A helical surface that mixes exposed hydrophobic side chains with charges of both signs sets a binder two tasks: to cover the nonpolar patches, and to supply partners for the charged groups it shields from water. The site here belongs to a signal transduction histidine kinase dimerisation/phosphoacceptor domain-containing protein from an Acidobacteriota bacterium.

The target sequence, possibly a single domain: MLQPTSKGMSVDEPTDFRRLFHDLRNHLGVILSNAELLKDRAEKAGDEKVRSRAVQIEEGVFKALATANEIRSNLKTPE

The starting antibody Fv: VH: EVQLVQSGAEVKKPGESLKISCKGSGYNFIYFHLGWVRQMPGKGLEWMGLIDPIMGDLEYSPSFQGQVTISADKSITTAYLQWSSLKASDTAMYYCARFLMANRAYLNSWGQGTLVTVSS VL: DIVMTQTPLSSPVTLGQPASISCRSSQSLAEDPGLIYLSWLQQRPGQPPRLLIYEASDRYSGVPDRFSGSGAGTDFTLKISRVEAEDVGVYYCMQSFHTPVTFGGGTKVEIK

Here is the predicted structure of the unmutated complex.
Amino acid sequence: MLQPTSKGMSVDEPTDFRRLFHDLRNHLGVILSNAELLKDRAEKAGDEKVRSRAVQIEEGVFKALATANEIRSNLKTPE
Amino acid sequence: EVQLVQSGAEVKKPGESLKISCKGSGYNFIYFHLGWVRQMPGKGLEWMGLIDPIMGDLEYSPSFQGQVTISADKSITTAYLQWSSLKASDTAMYYCARFLMANRAYLNSWGQGTLVTVSS
Amino acid sequence: DIVMTQTPLSSPVTLGQPASISCRSSQSLAEDPGLIYLSWLQQRPGQPPRLLIYEASDRYSGVPDRFSGSGAGTDFTLKISRVEAEDVGVYYCMQSFHTPVTFGGGTKVEIK
Repeated sequence: MLQPTSKGMSVDEPTDFRRLFHDLRNHLGVILSNAELLKDRAEKAGDEKVRSRAVQIEEGVFKALATANEIRSNLKTPE
Repeated sequence: EVQLVQSGAEVKKPGESLKISCKGSGYNFIYFHLGWVRQMPGKGLEWMGLIDPIMGDLEYSPSFQGQVTISADKSITTAYLQWSSLKASDTAMYYCARFLMANRAYLNSWGQGTLVTVSS
Repeated sequence: DIVMTQTPLSSPVTLGQPASISCRSSQSLAEDPGLIYLSWLQQRPGQPPRLLIYEASDRYSGVPDRFSGSGAGTDFTLKISRVEAEDVGVYYCMQSFHTPVTFGGGTKVEIK
């Protein structure tokens, strides 16, 4: 039995896939939050190498989010 | 630098529609959740809901479900909050704020606020 | 929904004296040791809120060290060791453990 996710949307996706995408977004969000905080502390300390590493972590998270969205789109489009 | 710039103050009558905006700059708009917070005159903060521009997901606080519509236009990095029929009880300050992720977000960037006044 | 109960409602303070604000959540905000989804916000008169403290005790960038946060589980405290004129405003605790995000009712800090 699929749980309603919100308003009267169709339940075409299995509940396990929607939950997994939600969890992935949460995991990536934790990583992104920590990268932003590291960047902030590195800027205050004048540590350009650490700041640059934090920026690259952020960019990696953005790429992972883009890939996750593409996977989700492909699962919906071909029926 | 991260900036959230909101549309200007509004004076409206009950029954009128309204759409206010929040334009983000200085960051990659589509990768961050953006949310709306209401502050009624002399009162505290209330979370209204959020939008995930890349995944297309919306989440509303139960108190605001069906009361407002949250949307975004990725091409101009702008989020919206809209009412189809304003009530006097909608008189409040409305803030947009950048969340990092849904239930784990820090509200570390805030718009300047949009004052909405609804009176007869 | 997680209910956030904040006390006091108002905290008039003499300049240079400490202020202490309490926040209680209706359920634990900790998932694992070291992860606490409690934040403190400051709203100066006429301004939007800004982040002061995250994860219960970590000061955000640009926040003076006279601000400190503590607590775990369901009971949290924000302290201002020596209140300055610029500290006037309303302070909110905020939980981000579960949606909907919820706030405490606010504590007005003012100079008496």

Binder residues are marked HC (heavy chain) or LC (light chain), and unmarked residues are the target's. Numbering is sequential along each chain, not by an antibody scheme. All the structures and binding outcomes here are computational predictions, not measurements. Each step applies its swaps to the incumbent, the best design so far, and is judged against it.

Step 1 is HC Y106->L + LC Y54->W. The HC tyrosine rests against S33, while the LC tyrosine, a framework residue, covers L37 and hydrogen-bonds to R41. The variant ranks worse. It yields no reliable pose, so its contacts cannot be read, though tryptophan plausibly fails to reproduce the tyrosine's hydrogen bond.

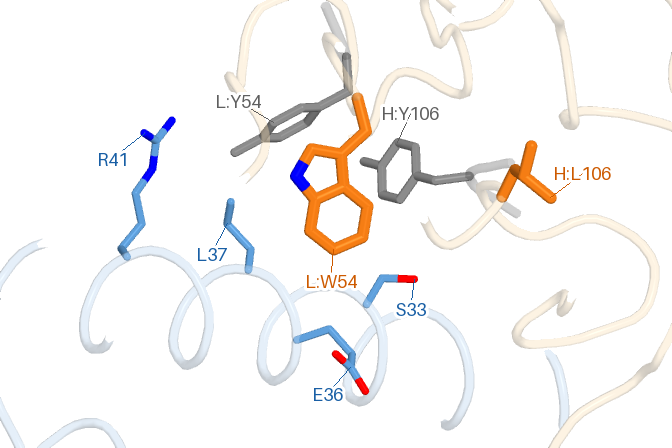
LC Y54->W + HC Y106->L near S33, E36, L37 and R41, with old side chains gray, new ones orange and target residues blue. In every panel, a dashed line is a polar contact in that particular model; the description keeps to bonds found in a majority of the models.

Step 2, HC Y31->V + HC F32->W, alters two CDR-H1 rings on a hydrophobic patch: the first touches F62 and L65, the second L32 and F62. The calculation disfavors the pair and cannot place the binder with confidence. Shrinking one side chain while enlarging its neighbor may spoil the fit.

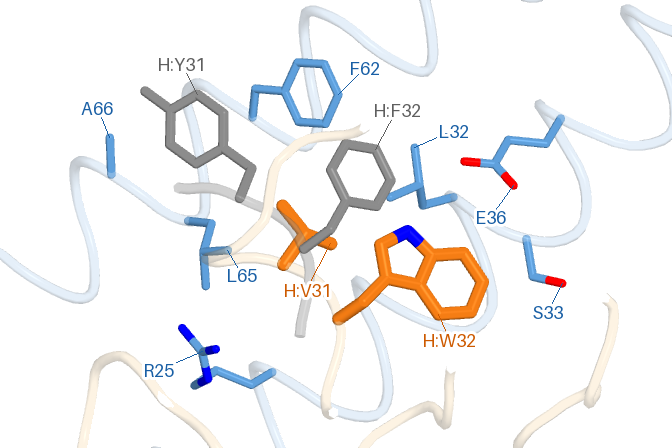
HC Y31->V + HC F32->W beside L32, F62 and L65.

Step 3 tries HC D52->E + HC M55->E in CDR-H2, where the aspartate forms a salt bridge with R25 and the methionine lies against R25 and N69. The change is predicted to be neutral and is not kept. In a shifted pose, HC E52 retains the bridge and HC E55 pairs with R18, R25, R72 and K76, but HC D57 loses R72. The cost of desolvating charges may cancel the gain from pairing them.

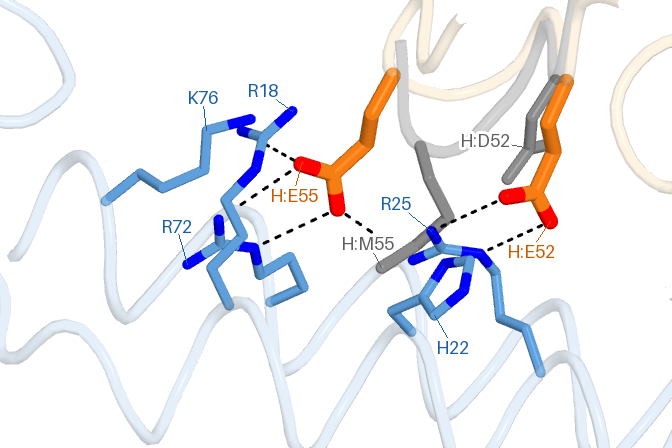
HC M55->E + HC D52->E among R18, R25, R72 and K76, with the old binder laid onto the new pose.

Step 4 is HC Y31->F + LC Y60->V. The HC tyrosine contacts F62 and L65, and the LC tyrosine, in CDR-L2, contacts L37. This design underperforms in silico. Without a trustworthy pose, contacts cannot say whether the missing hydroxyl or the missing ring matters more.

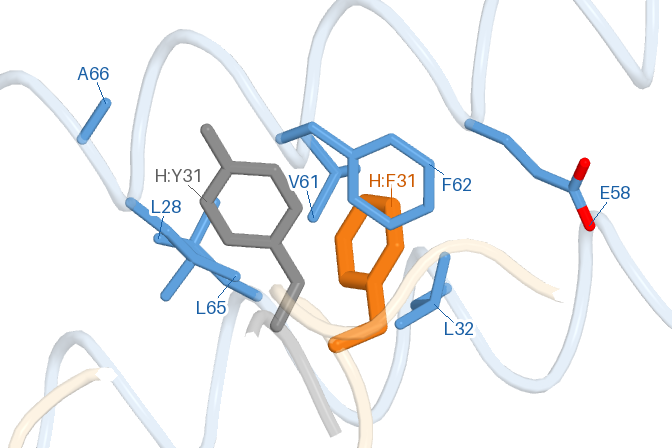
HC Y31->F near L32, F62 and L65, with the variant laid onto the earlier design's pose.

Step 5, HC F32->Y + LC Y60->R, replaces the phenylalanine on L32 and F62 and the tyrosine on L37. It ranks far better and becomes the incumbent. HC Y32 keeps both nonpolar contacts and adds a hydrogen bond to E36, while LC R60 only grazes D40 and K44. The pose moves, bringing HC M55 onto F21 and H22 and giving HC I54 a backbone hydrogen bond to R72, although the HC D57 bridge to R72 is lost. Either swap, or the reseating as a whole, could account for the gain.

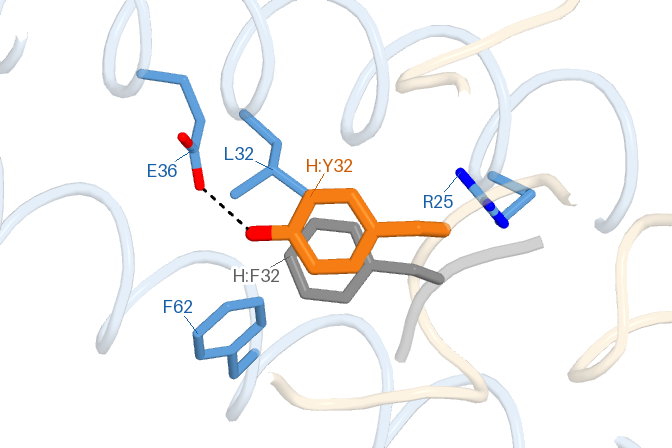
HC F32->Y with L32, E36 and F62.

Step 6 makes HC H33->D + LC R59->W. The histidine now only brushes R25, and the CDR-L2 arginine has a backbone hydrogen bond to K44. The pair is predicted to be strongly deleterious. HC D33 gains a salt bridge to R25 and LC W59 leans on K44, but the binder shifts, separating HC M55 from R25 and HC M101 from N26 and breaking a hydrogen bond from LC S61 to D40. The local gains seem to cost more elsewhere.

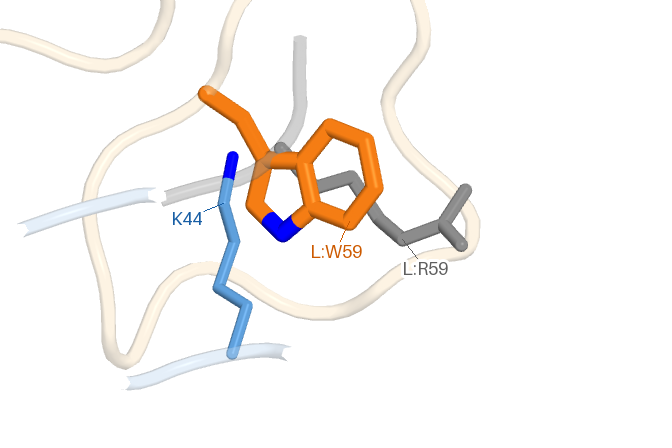
LC R59->W next to K44.

Step 7 is HC D52->E + LC R60->L, changing the salt-bridge partner of R25 and the arginine that skims D40 and K44. The result ranks far worse. HC E52 still bridges to R25, but in the altered pose HC Y31 and HC I54 lose backbone hydrogen bonds to R25 and R72, respectively. The same glutamate was tolerated in step 3, so either this pose is less forgiving of its length or the positive charge near D40 matters.

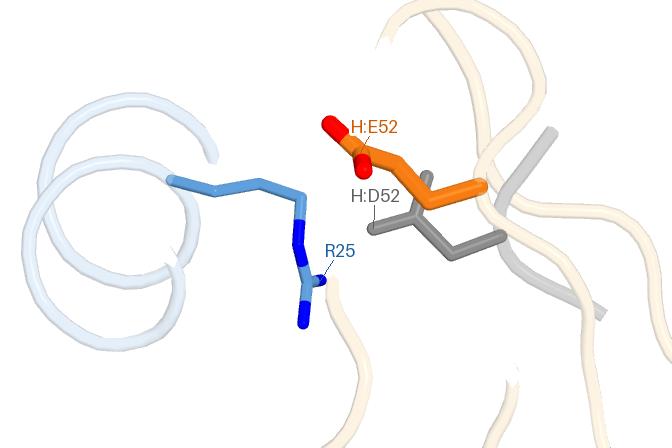
HC D52->E next to R25.

Step 8 tests LC Y54->F + LC S61->N. Both old residues hydrogen-bond to D40; the tyrosine also covers L37, and the serine meets K44. The calculation strongly disfavors the variant. LC F54 keeps only L37, and LC N61 sits loosely near D40, E43 and K44. These modest-looking swaps strip D40 of both hydroxyl partners, a likely source of the penalty.

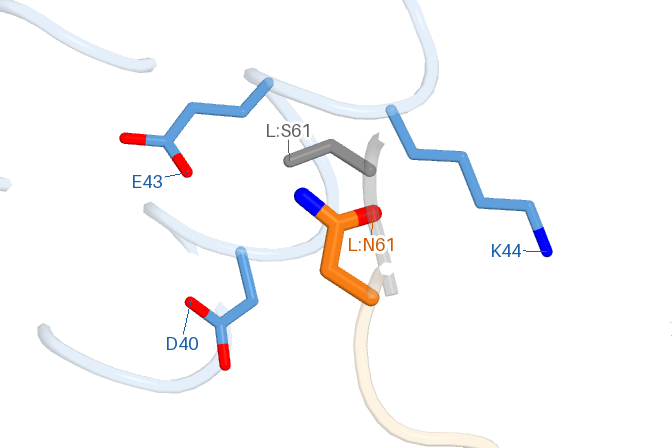
LC S61->N with D40, E43 and K44.

Step 9 is HC Y32->F + HC L107->A. The tyrosine touches L32 and F62 and bonds to E36, whereas the CDR-H3 leucine has no stable contact. The design ranks about level, and the incumbent stays. HC F32 holds only L32, and HC L100 picks up L37. The bond to E36 thus looks dispensable, which hints that LC R60 contributed in step 5, though the second swap clouds the comparison.

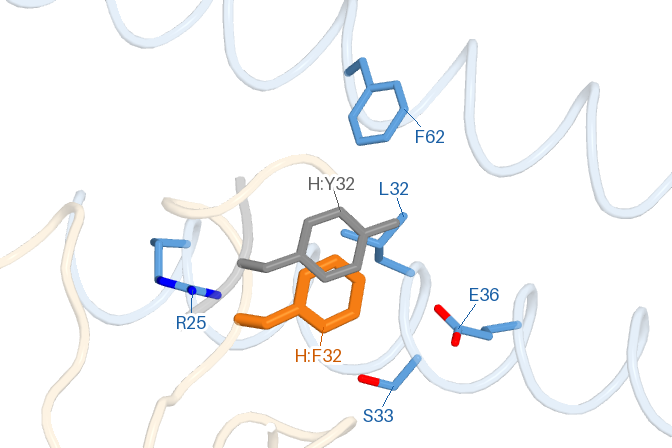
HC Y32->F near L32, E36 and F62.

Step 10, HC Y32->L + HC R104->M, changes that same tyrosine on L32, F62 and E36, along with a CDR-H3 arginine lightly touching V30 and S33. It underperforms in silico. HC L32 reaches the target's L32 alone, HC M104 makes no lasting contact, and LC S61 loses a hydrogen bond to D40. Since phenylalanine was tolerated, an aromatic ring may matter at HC position 32, or the arginine may be missed.

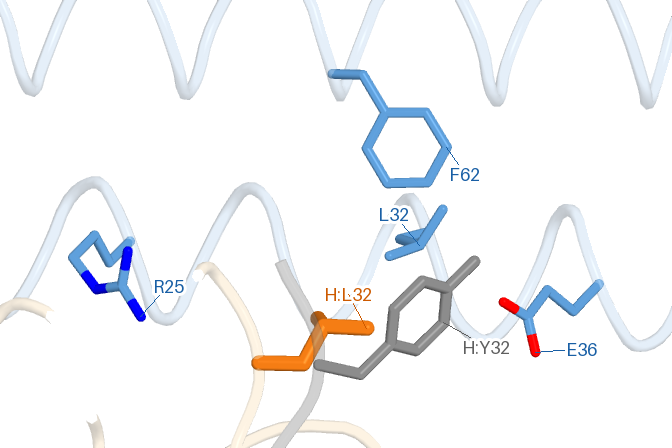
HC Y32->L with the target's L32, E36 and F62.

Step 11 brings HC N28->R + LC R59->L. The CDR-H1 asparagine lies against F62, and the arginine has its backbone bond to K44. The calculation favors the pair, and both swaps are carried forward. HC R28 keeps F62 and adds a salt bridge to E59, while LC L59 preserves the backbone bond. Arginine probably suits this spot because its long stem can cover a ring while its tip reaches an acid, but its effect is not isolated.

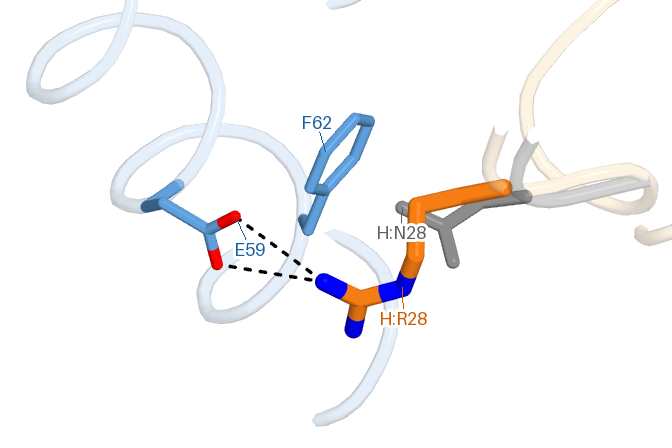
HC N28->R beside E59 and F62.

Step 12 is HC R104->L + LC S61->R. Here the arginine contacts S33, and the serine hydrogen-bonds to D40 while nestling against E43 and K44. The change is predicted to be deleterious. LC R61 gains a salt bridge to E43 but gives up D40, and HC L104 has no steady partner. As in step 8, a small donor for D40 appears hard to replace, though removing HC R104 again accompanies a decline.

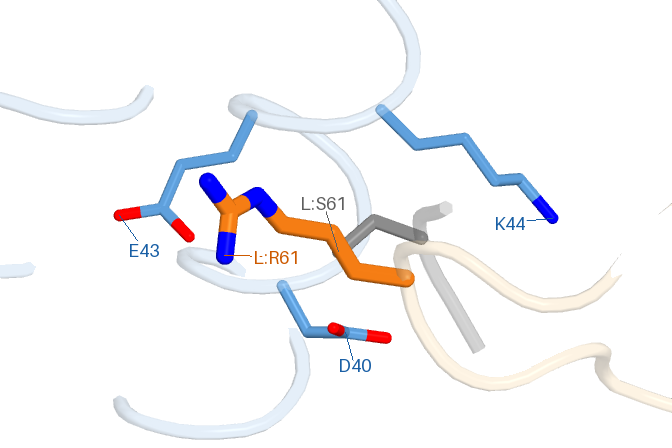
LC S61->R among D40, E43 and K44.

Step 13, HC A102->K + HC N103->Y, involves two CDR-H3 residues with no persistent target contact. The outcome is neutral in silico, and neither swap is kept. The new side chains also fail to engage the target, which probably explains the indifference.

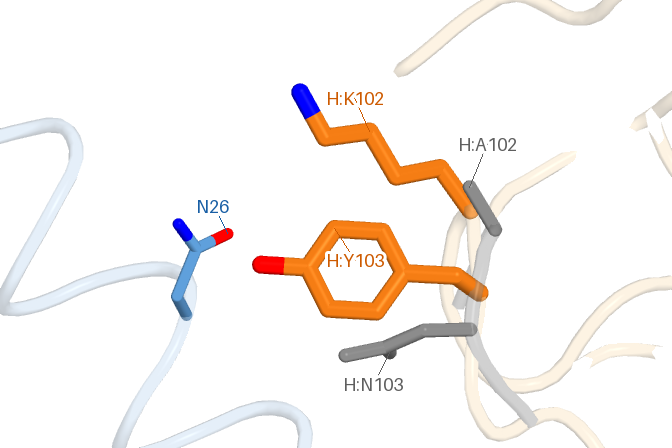
HC N103->Y + HC A102->K, shown with N26.

Step 14 makes HC D52->W + HC R98->H. The aspartate pairs with R25, and the CDR-H3 arginine is in marginal contact with E36. The variant underperforms by a wide margin in silico. HC W52 lies on R25 and L65, and HC H98 is disengaged. HC D57 takes over the bridge to R25, but the pose changes and the backbone bonds of HC Y31 and HC I54 disappear. As in step 7, a larger residue at HC position 52 may displace its neighbors.

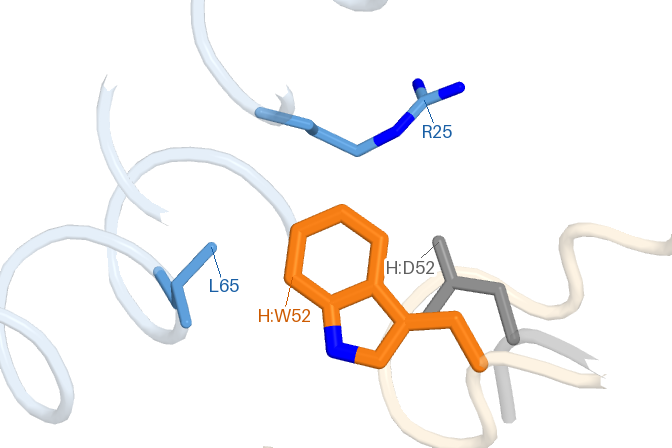
HC D52->W with R25 and L65.

Step 15 is HC N103->Y + LC S96->G, in CDR-H3 and CDR-L3, where neither old residue holds a contact with the target. It outperforms the incumbent in silico and replaces it. HC Y103 and HC L100 now cover L37, and HC M101 gains a backbone hydrogen bond to S33. Against this, HC Y32 loses its bond to E36 and HC K74 approaches the like charge of R72. The same tyrosine found no partner in step 13, so LC G96, itself out of contact, may give the loop room to settle, or HC K102 may have interfered earlier.

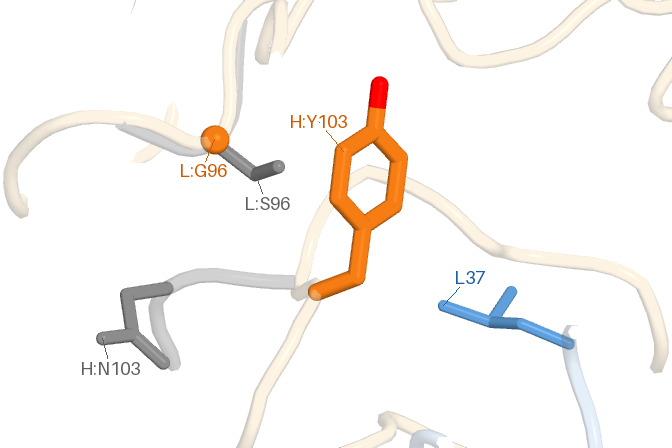
HC N103->Y + LC S96->G, shown with L37 and with the old binder laid onto the new pose.

Step 16 tries HC M55->E + HC Y106->I. The methionine spans F21, H22 and R25, and the tyrosine lies across E36 and L37. The calculation heavily disfavors the pair. HC E55 bridges to R72 but leaves F21 and H22, and HC I106 keeps only L37. Glutamate may cost more than in step 3 because the methionine has since acquired ring contacts to lose.

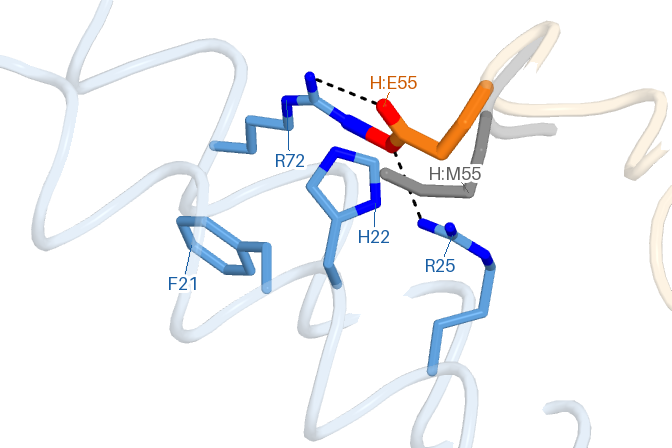
HC M55->E near F21, H22, R25 and R72.

Step 17 is HC M55->E + HC M101->G. The first methionine again starts on F21, H22 and R25; the second covers N26 and G29 and has a backbone bond to S33. This design ranks far worse. HC E55 turns to R72, and HC G101 retains only the backbone bond. Because G29 has no side chain, it presumably leaves a hollow that methionine can fill and glycine cannot, although HC E55 could carry much of the penalty.

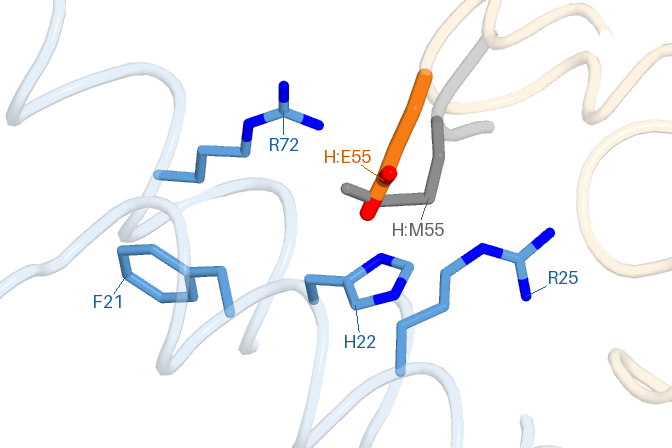
HC M55->E, shown with F21, H22, R25 and R72.

Step 18 applies HC R98->G + LC Y54->V. The arginine now forms a salt bridge with E36, and the tyrosine covers L37 and bonds to D40. The swaps are predicted to be highly deleterious. HC G98 has no stable contact, LC V54 scarcely reaches L37, and the pose shifts, pulling HC Y32 off L32 and F62. Removing partners for both acids probably unseats the wider interface.

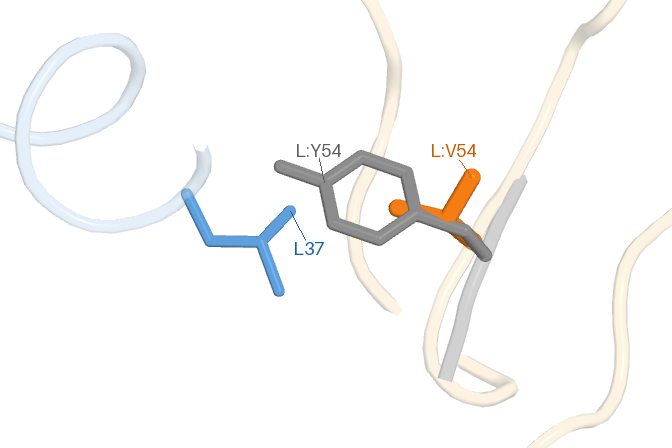
LC Y54->V beside L37, with the old binder laid onto the new pose.

The best design is therefore that of step 15, which ranks far better than the start and has a confidently predicted interface. It carries HC N28->R + HC F32->Y + HC N103->Y + LC R59->L + LC Y60->R + LC S96->G.

Its sequence: VH: EVQLVQSGAEVKKPGESLKISCKGSGYRFIYYHLGWVRQMPGKGLEWMGLIDPIMGDLEYSPSFQGQVTISADKSITTAYLQWSSLKASDTAMYYCARFLMAYRAYLNSWGQGTLVTVSS VL: DIVMTQTPLSSPVTLGQPASISCRSSQSLAEDPGLIYLSWLQQRPGQPPRLLIYEASDLRSGVPDRFSGSGAGTDFTLKISRVEAEDVGVYYCMQGFHTPVTFGGGTKVEIK

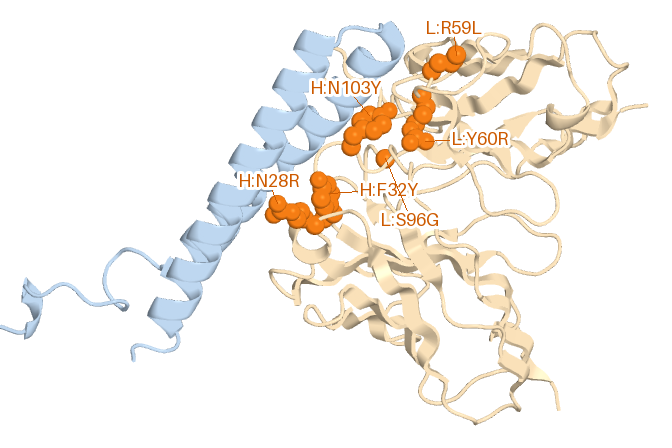
The whole final complex, with the target pale blue, the binder pale orange and side chains that differ from the start as orange spheres.

The predictions favor a binder that covers each nonpolar patch and answers the charges around it, though paired swaps leave individual contributions uncertain. On L32, F62 and L65, they favor aromatic rings at HC positions 31 and 32, flanked by HC R28 reaching E59. Around R25, they favor the short acid HC D52 with nonpolar HC I54 and HC M55, the latter extending to F21 and H22. In the middle of the site, HC M101 covers G29, HC R98 pairs with E36, and HC L100, HC Y103 and HC Y106 surround L37. At D40, the favored arrangement is the hydroxyls of LC Y54 and LC S61 together with LC R60, which forms a salt bridge there in the final model.

The calculations argue against removing those hydroxyls, adding bulk at HC position 52, trimming large contacting side chains, or trading the packing of HC M55 for charge. On this surface, a new salt bridge is favored only when the surrounding packing and hydrogen bonds survive it.